An isoleucine in the loop just beyond a β-strand marks this site on a putative 3-methyladenine DNA glycosylase from Spiroplasma. Around it lie acidic side chains, tyrosines and aliphatic groups. The binder is a 67-residue minibinder. Every structure and outcome below is a computed prediction, with no measured affinity behind it.

Target sequence: MQNAVVVARELLGKYLVRIINGKKIVCKIIETEAYDGPDDDANHGFNNNRSSRNKTLFWKGGFAHVFLIYGMYYCFNIVTDKTDYPSAVLLRAGEIIIDETVPGFVSTPRLANGPGKLSRYLKITKADDGHALLESSVLYLVEDIVLPTIDITTTSRVNIEYATNFKLKPYRFYITDHKAVSKK

Starting binder: DIIKEILRLVKKARGKLGKDKANKFVVYFKKSKDGKSITLNAYERDGKQWKPMSNEDFLEYLKKLLQ

Predicted complex (target, then binder):
């Protein structure tokens, strides 16, 4: 798995698939944020600080890193880079394309247009932390055979007002003008 | 084989059609857990819903889309 900034851009338009009782939920990735290394003061791995909460963040790329925020919301991240380098991509928004668990499912842009909403829709909990996303049969990444051309908007990250040196880094990426984007 | 023709037509559709039409289908490979087989997963947009399609139906869908 490559650097978090590269992966954050490359994940746009790819699918995260959740299998529940043999039924698929297919989520197109619309908005991502990169958290890159021990120098990133918005990153939970800042200064290589390790805790019970962030162990997976230091794994090699390709694993899910899931943590609870404010006691209410799970954030779903994909670990990037090499072992012992704390970096990940946060999935901030997705478009639920298919939900076989809902008869007559109608896709709307508000179903997963925020990191908490995305995780809740896919029924992601802390039990999914450490999940191998490239080898799993129940929670996995796939891409379209030939991705459509997409335009990417690059901005600073959201809700990191406490950060200083990395606060303005252009580490937030989303599909331009997509209605599922969490914050424009 | 049918997969090769599907790949050719998907590439053509994504390259030639406007975003509205090129984004009316979703298609990806899923490799089996044991690594020994690959399945194609294809869906077409039908109004606000996505309809799963067999390989044969998807091939015919792509042919019609590109007429």
């Amino acid at each position: 798995m490559q650097n978090a900034v590269v992966v954050a851009r490359e994940l746009l338009g790819k699918y995260l698939v959740r299998i529940i009782n043999g039924k698929k939920i297919v989520c197109k990735i619309i908005e991502t944020e990169a958290y890159d290394g021990p120098d990133d003061d918005a990153n939970h791995g800042f200064n290589n600080n390790r805790s019970s909460r962030n162990k997976t963040l230091f794994w090699k790329g390709g694993f899910a890193h899931v943590f609870l925020i404010y006691g209410m919301y799970y954030c779903f991240n994909i670990v990037t880079d090499k072992t012992d380098y704390p970096s990940a991509v946060l999935l901030r928004a997705g478009e639920i394309i298919i939900d076989e668990t809902v008869p007559g499912f109608v896709s709307t842009p508000r179903l997963a247009n925020g990191p908490g909403k995305l995780s809740r829709y896919l029924k992601i909990t802390k039990a999914d932390d450490g999940h191998a996303l490239l080898e799993s049969s129940v929670l996995y990444l796939v891409e379209d055979i030939v991705l459509p051309t997409i335009d990417i908007t690059t901005t600073s990250r959201v809700n990191i007002e406490y950060a200083t040196n990395f606060k303005l880094k252009p580490y937030r990426f989303y599909i331009t003008d997509h209605k599922a984007v969490s914050k424009k | 084989d049918i997969i090769k023709e599907i790949l050719r037509l998907v590439k053509k559709a994504r390259g030639k059609l406007g975003k509205d039409k090129a984004n009316k289908f979703v298609v990806y490979f899923k490799k089996s857990k044991d690594g020994k087989s690959i399945t194609l997963n294809a869906y077409e947009r039908d109004g606000k819903q996505w309809k799963p399609m067999s390989n044969e139906d998807f091939l015919e869908y792509l042919k019609k889309l590109l007429q």

At the outset, the binder's first strand runs alongside target Asp144 and Ile145, and its other strands reach target Ile97 and Ile98. Each variant is made from, and compared with, the best design so far, initially the starting binder.

Val26→Trp/Lys48→Gln is predicted to destabilize the complex, and no reliable binding arrangement emerges. Binder Val26, in the first strand, rests against target Tyr15 and Ile97, while loop residue Lys48 meets target Val106 and Ser107. Tryptophan may be too bulky here, but either replacement could be responsible.

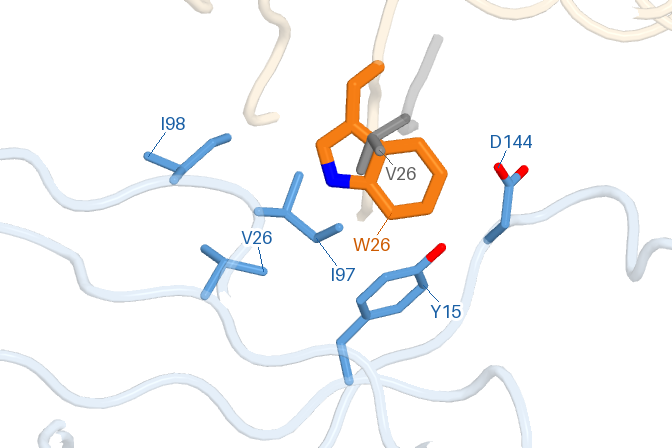
Val26→Trp near target Tyr15, Ile97 and Ile98, with the old side chain gray, the new one orange and target residues blue. These views use one predicted model apiece and draw its polar contacts as dashes; the text goes by what most predictions agree on, which may be fewer bonds.

Swapping in Lys30→Leu/Tyr43→Val is expected to weaken binding, again without a dependable model. In the first strand, Lys30 donates a hydrogen bond to the backbone of target Ser136, which a leucine side chain cannot do. In the second, valine offers less surface than Tyr43 for covering target Ile98.

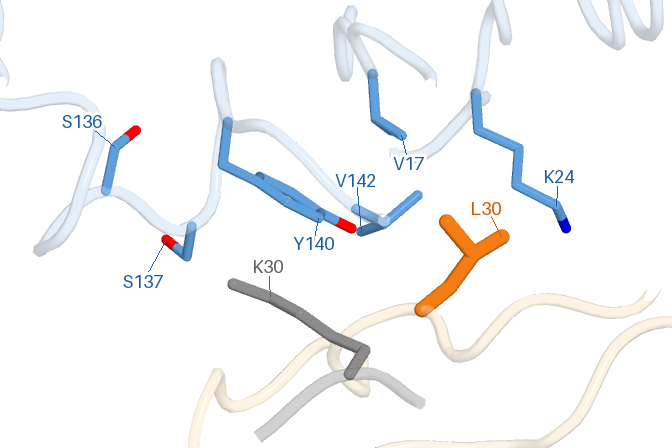
Lys30→Leu near target Ser136 and Tyr140.

The Trp50→Ile variant's estimated affinity is close to that of the starting binder, which is retained. This third-strand position keeps touching target Ile98 but loses its contact and hydrogen bond with Ile97. A new salt bridge from binder Arg45 to target Glu95 may compensate.

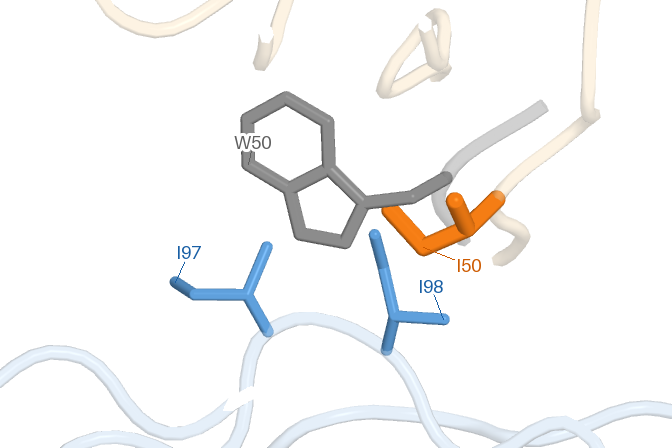
Trp50→Ile beside target Ile97 and Ile98.

Tyr28→Ala destabilizes the modelled complex, leaving the binder's placement uncertain. The first-strand tyrosine lies against target Tyr15 and Val142, and a methyl group probably cannot fill that space.

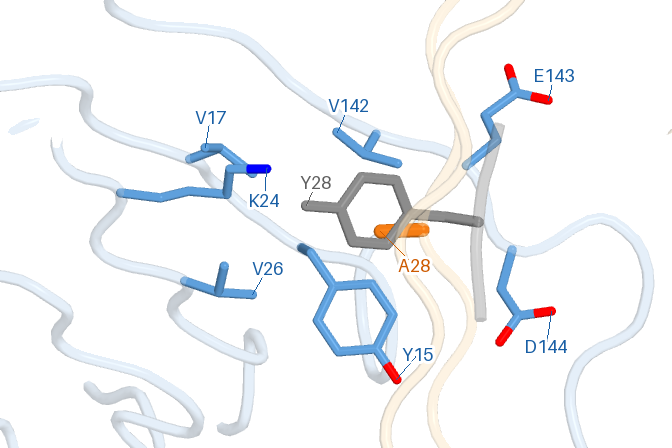
Tyr28→Ala near target Tyr15 and Val142.

Introducing Tyr43→Arg/Lys48→Arg gives a weaker predicted binder with no trustworthy bound structure. Arginine may be a poor substitute for the ring against target Ile98, although the replacement beside target Val106 could also contribute.

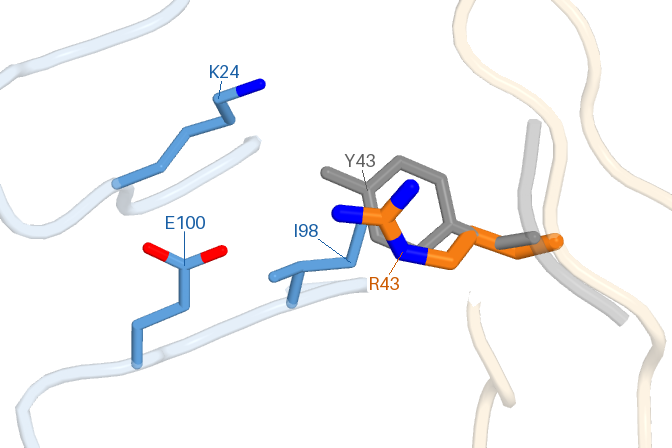
Tyr43→Arg near target Lys24, Ile98 and Glu100.

For Val26→Leu/Lys30→Arg, estimated affinity rises, making this the best design so far. Leu26 keeps target Tyr15 and trades Ile97 for Ile98. Arg30 hydrogen-bonds to the target backbone at Leu134 as well as Ser136, and lies along Tyr140 and Val142. Its branched guanidinium suits a cluster of carbonyls, though the gain belongs to the pair. Binder Phe29 also acquires a backbone hydrogen bond with target Glu143.

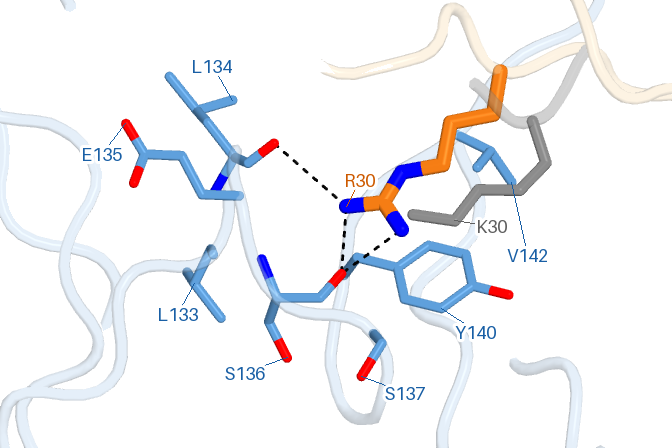
Lys30→Arg among target Leu134, Ser136, Tyr140 and Val142.

Arg30→Gln is computed to make the complex less stable. Glutamine hydrogen-bonds to target Tyr140 but gives up the Leu134 and Ser136 backbone and the Val142 contact, and the binder shifts. Polarity alone seems insufficient without arginine's reach and charge.

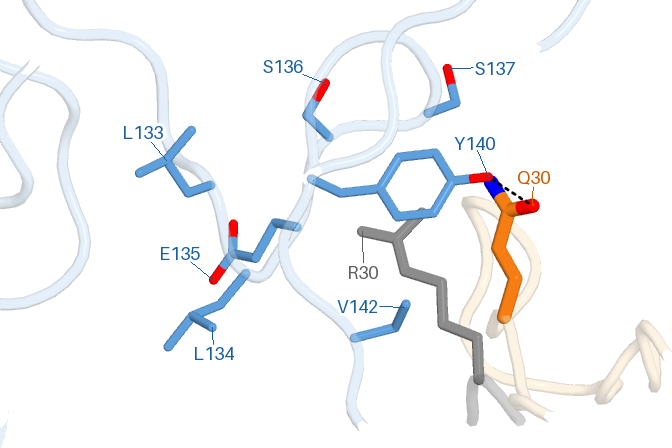
Arg30→Gln near target Leu134, Ser136 and Tyr140.

Gly18→Arg strengthens predicted binding and is carried forward. Glycine, in the binder's second helix, makes no lasting target contact. Arginine leans on target Val146 and hydrogen-bonds to the backbone of Leu147, apparently outweighing the lost salt bridge between binder Arg14 and target Asp144.

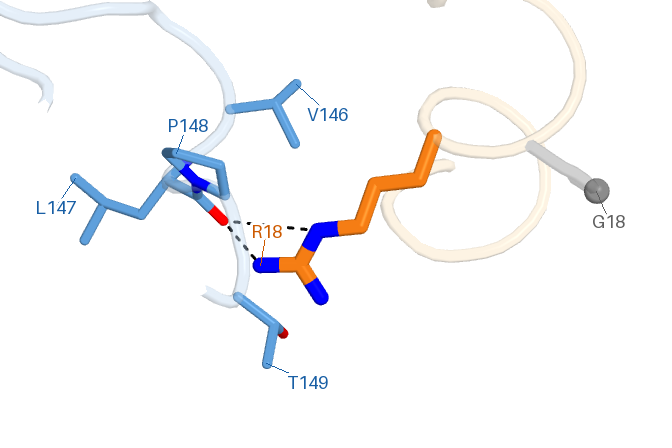
Gly18→Arg near target Val146 and Leu147, with the old binder superimposed on the new pose.

The affinity estimated for Leu17→Gln/Lys33→Glu is far below that of the best design so far. In the second helix, glutamine abandons leucine's hydrophobic contact with target Val146. In the binder's loop, Glu33 replaces a salt bridge to target Glu135 with a meeting of like charges. Both changes plausibly hurt.

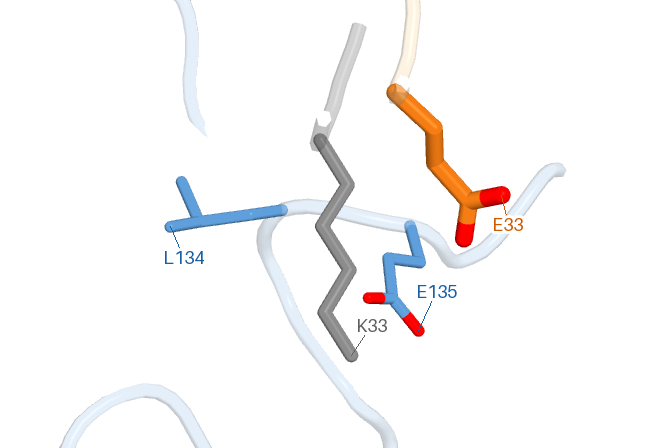
Lys33→Glu beside target Leu134 and Glu135.

Arg18→Tyr/Leu40→Phe is predicted to destabilize the complex greatly, and no convincing arrangement is found. Tyrosine may fail to reproduce arginine's bond to the target Leu147 backbone. Leu40, in the second strand, only grazes target Ile145, and a ring there could crowd the interface or the binder's own core.

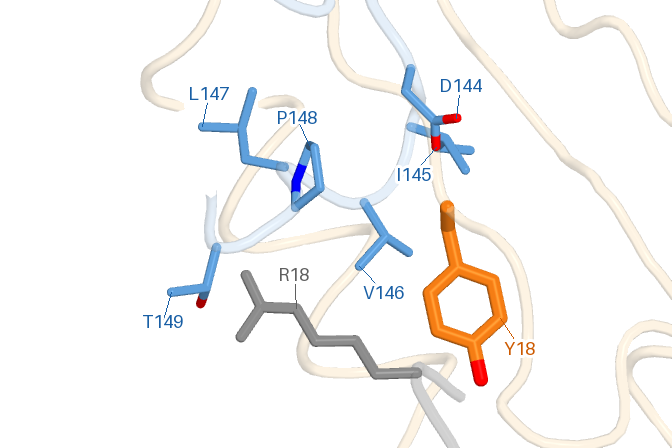
Arg18→Tyr near target Val146 and Leu147, with the variant superimposed on the earlier design's pose.

Swapping in Val27→Ile leaves a weaker binder in the prediction. Both first-strand residues touch target Ile145 and hydrogen-bond with it backbone to backbone, so the contacts do not explain the decline.

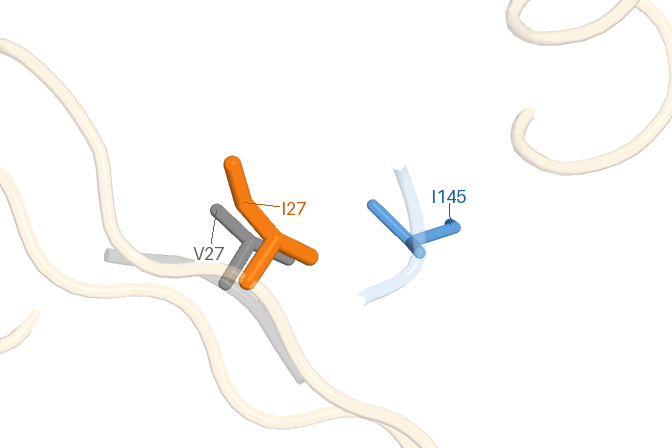
Val27→Ile beside target Ile145.

Estimated affinity falls steeply with Arg18→Glu/Arg30→Leu. Glu18 still touches target Val146 and Leu30 still touches Tyr140, but the arginines' hydrogen bonds to the target backbone, at Leu147 and at Leu133, Leu134 and Ser136, vanish. Neither new side chain is a donor, which probably accounts for much of the loss.

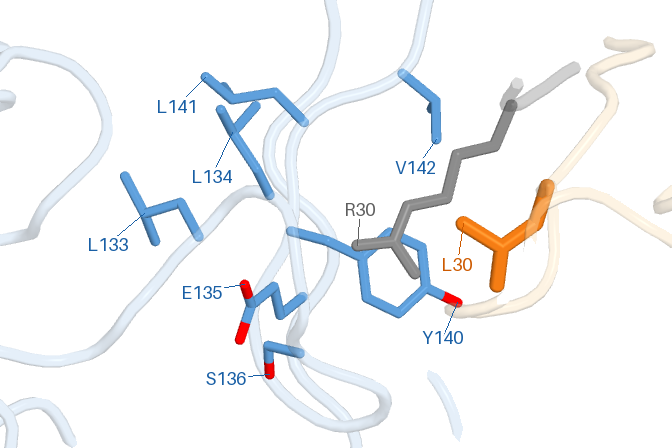
Arg30→Leu near target Leu133, Leu134, Ser136 and Tyr140.

Phe29→Lys/Lys33→Ser lowers the computed stability of the complex. Position 29, in the first strand, keeps target Ile145 but loses Glu143 and Asp144, including the backbone bond to Glu143. Ser33 scarcely reaches target Glu135, and that salt bridge disappears. The two effects cannot be separated here.

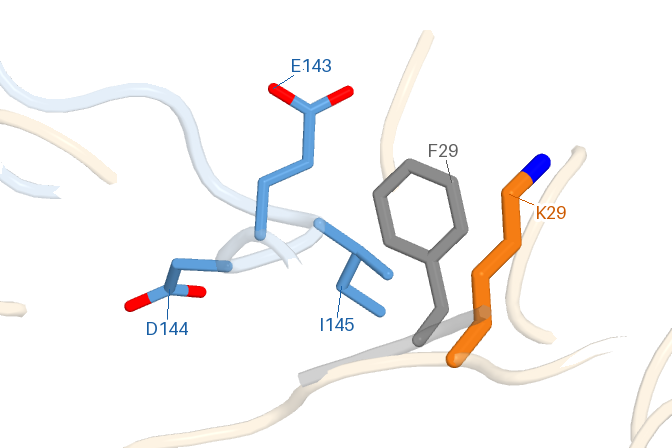
Phe29→Lys near target Glu143, Asp144 and Ile145.

With Phe29→Leu/Lys48→Thr, binding is expected to weaken. Leu29 likewise retains only target Ile145, and the shorter Thr48 merely brushes target Phe105 and Val106. Looser strand pairing, a poorer loop contact or both may be responsible.

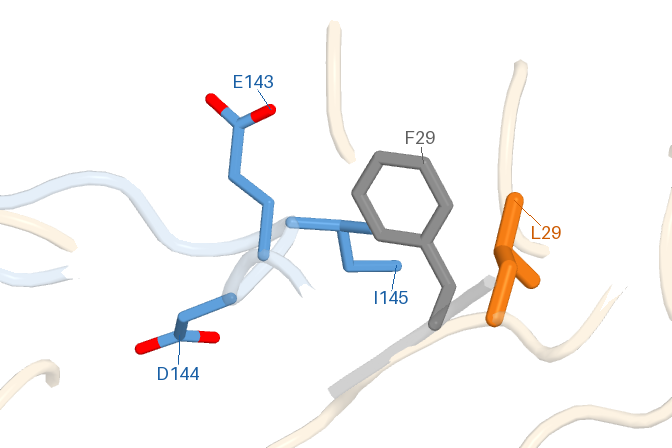
Phe29→Leu near target Glu143, Asp144 and Ile145.

Lys21→Ile/Tyr28→Leu has a higher estimated affinity and becomes the best design so far. Ile21, in the second helix, gives up a salt bridge to target Asp144 but stays against Val146, which binder Val10 and Ala22 now also touch. Leu28 keeps target Tyr15, Val26 and Val142, exchanging Val17 for Asp144. Taken with the alanine result, this suggests that position 28 needs hydrophobic bulk but not necessarily a ring.

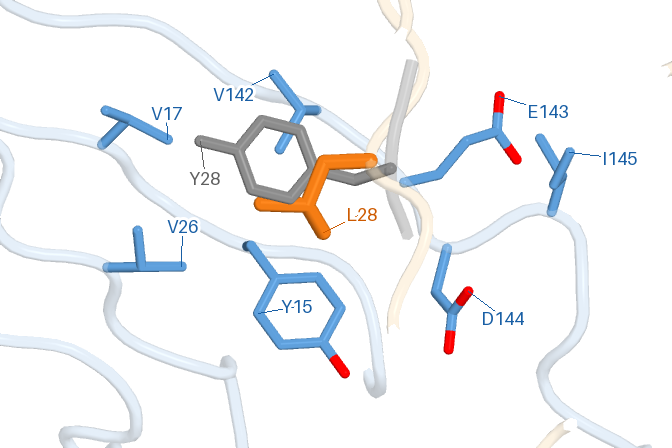
Tyr28→Leu among target Tyr15, Val26, Val142 and Asp144.

Leu7→Ile/Phe29→Lys/Lys51→Val stabilizes the predicted complex, and all three replacements are kept. Ile7, in the first helix, largely withdraws from target Ile145, and third-strand position 51 has no persistent target contact before or after. Lys29 now preserves the backbone bond with target Glu143 and adds a salt bridge to it, while binder Arg18 gains contacts with target Val146 and Pro148. Lysine made no such bridge in the earlier variant with Ser33, so its value may depend on the surrounding sequence; no single replacement can take the credit.

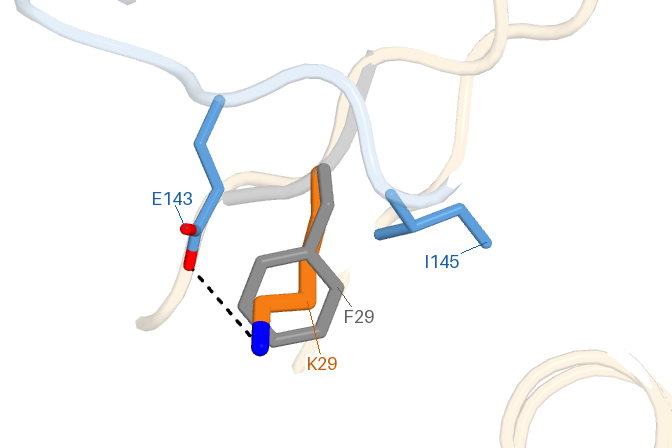
Phe29→Lys beside target Glu143 and Ile145.

Introducing Arg30→Lys/Asn41→Asp yields a weaker predicted binder. Asp41, in the second strand, turns a glancing contact with target Lys24 into a salt bridge. Lys30, however, keeps the backbone bond to target Ser136 while losing those to Leu133 and Leu134, suggesting that positive charge alone does not replace the guanidinium.

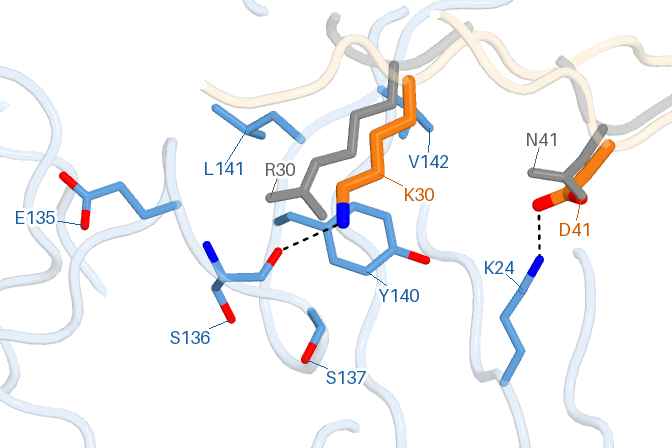
Arg30→Lys/Asn41→Asp near target Lys24, Ser136 and Tyr140.

The best design overall carries Leu7→Ile/Gly18→Arg/Lys21→Ile/Val26→Leu/Tyr28→Leu/Phe29→Lys/Lys30→Arg/Lys51→Val. It is predicted to bind far better than the starting binder, with a confidently modelled interface.

Final binder: DIIKEIIRLVKKARGKLRKDIANKFLVLKRKSKDGKSITLNAYERDGKQWVPMSNEDFLEYLKKLLQ

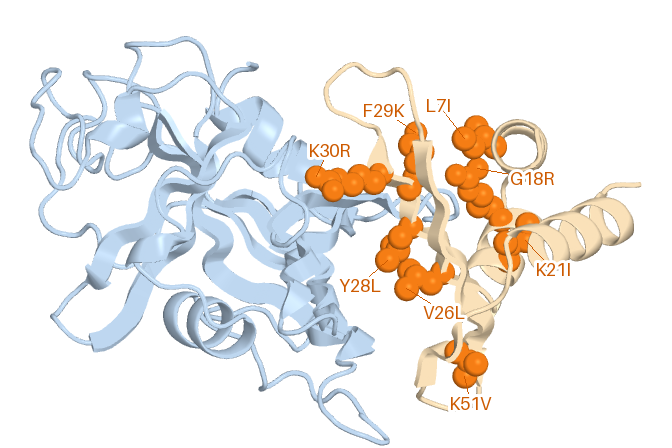
The whole final complex, with the target pale blue, the binder pale orange and side chains that differ from the start as orange spheres.

The predictions favor a binder whose first strand pairs with the target backbone, through position 27 at Asp144 and Ile145 and position 29 at Glu143. Valine is preferred to isoleucine at 27, and lysine at 29 can add a salt bridge in a suitable context. Leucines at binder positions 26 and 28 cover the hydrophobic surface around target Tyr15, while Leu17, Ile21 and Ala22 of the binder suit the region of target Val146.

Arginine is favored on either flank: at binder position 30 for the target backbone at Leu133, Leu134 and Ser136, and at 18 for the target loop from Ile145 to Pro148. Binder Lys33 complements target Glu135. Binder Tyr43 and Lys48 are best retained, although they were changed only in pairs, whereas position 50 tolerates isoleucine.

The predictions argue against shrinking position 28 to alanine or giving up either arginine and, less firmly because the replacements came in pairs, against large rings at 26 or 40 and an acid facing target Glu135. On this target, a new salt bridge appears to be poor payment for lost hydrogen bonds to the backbone at Leu133 and Leu134.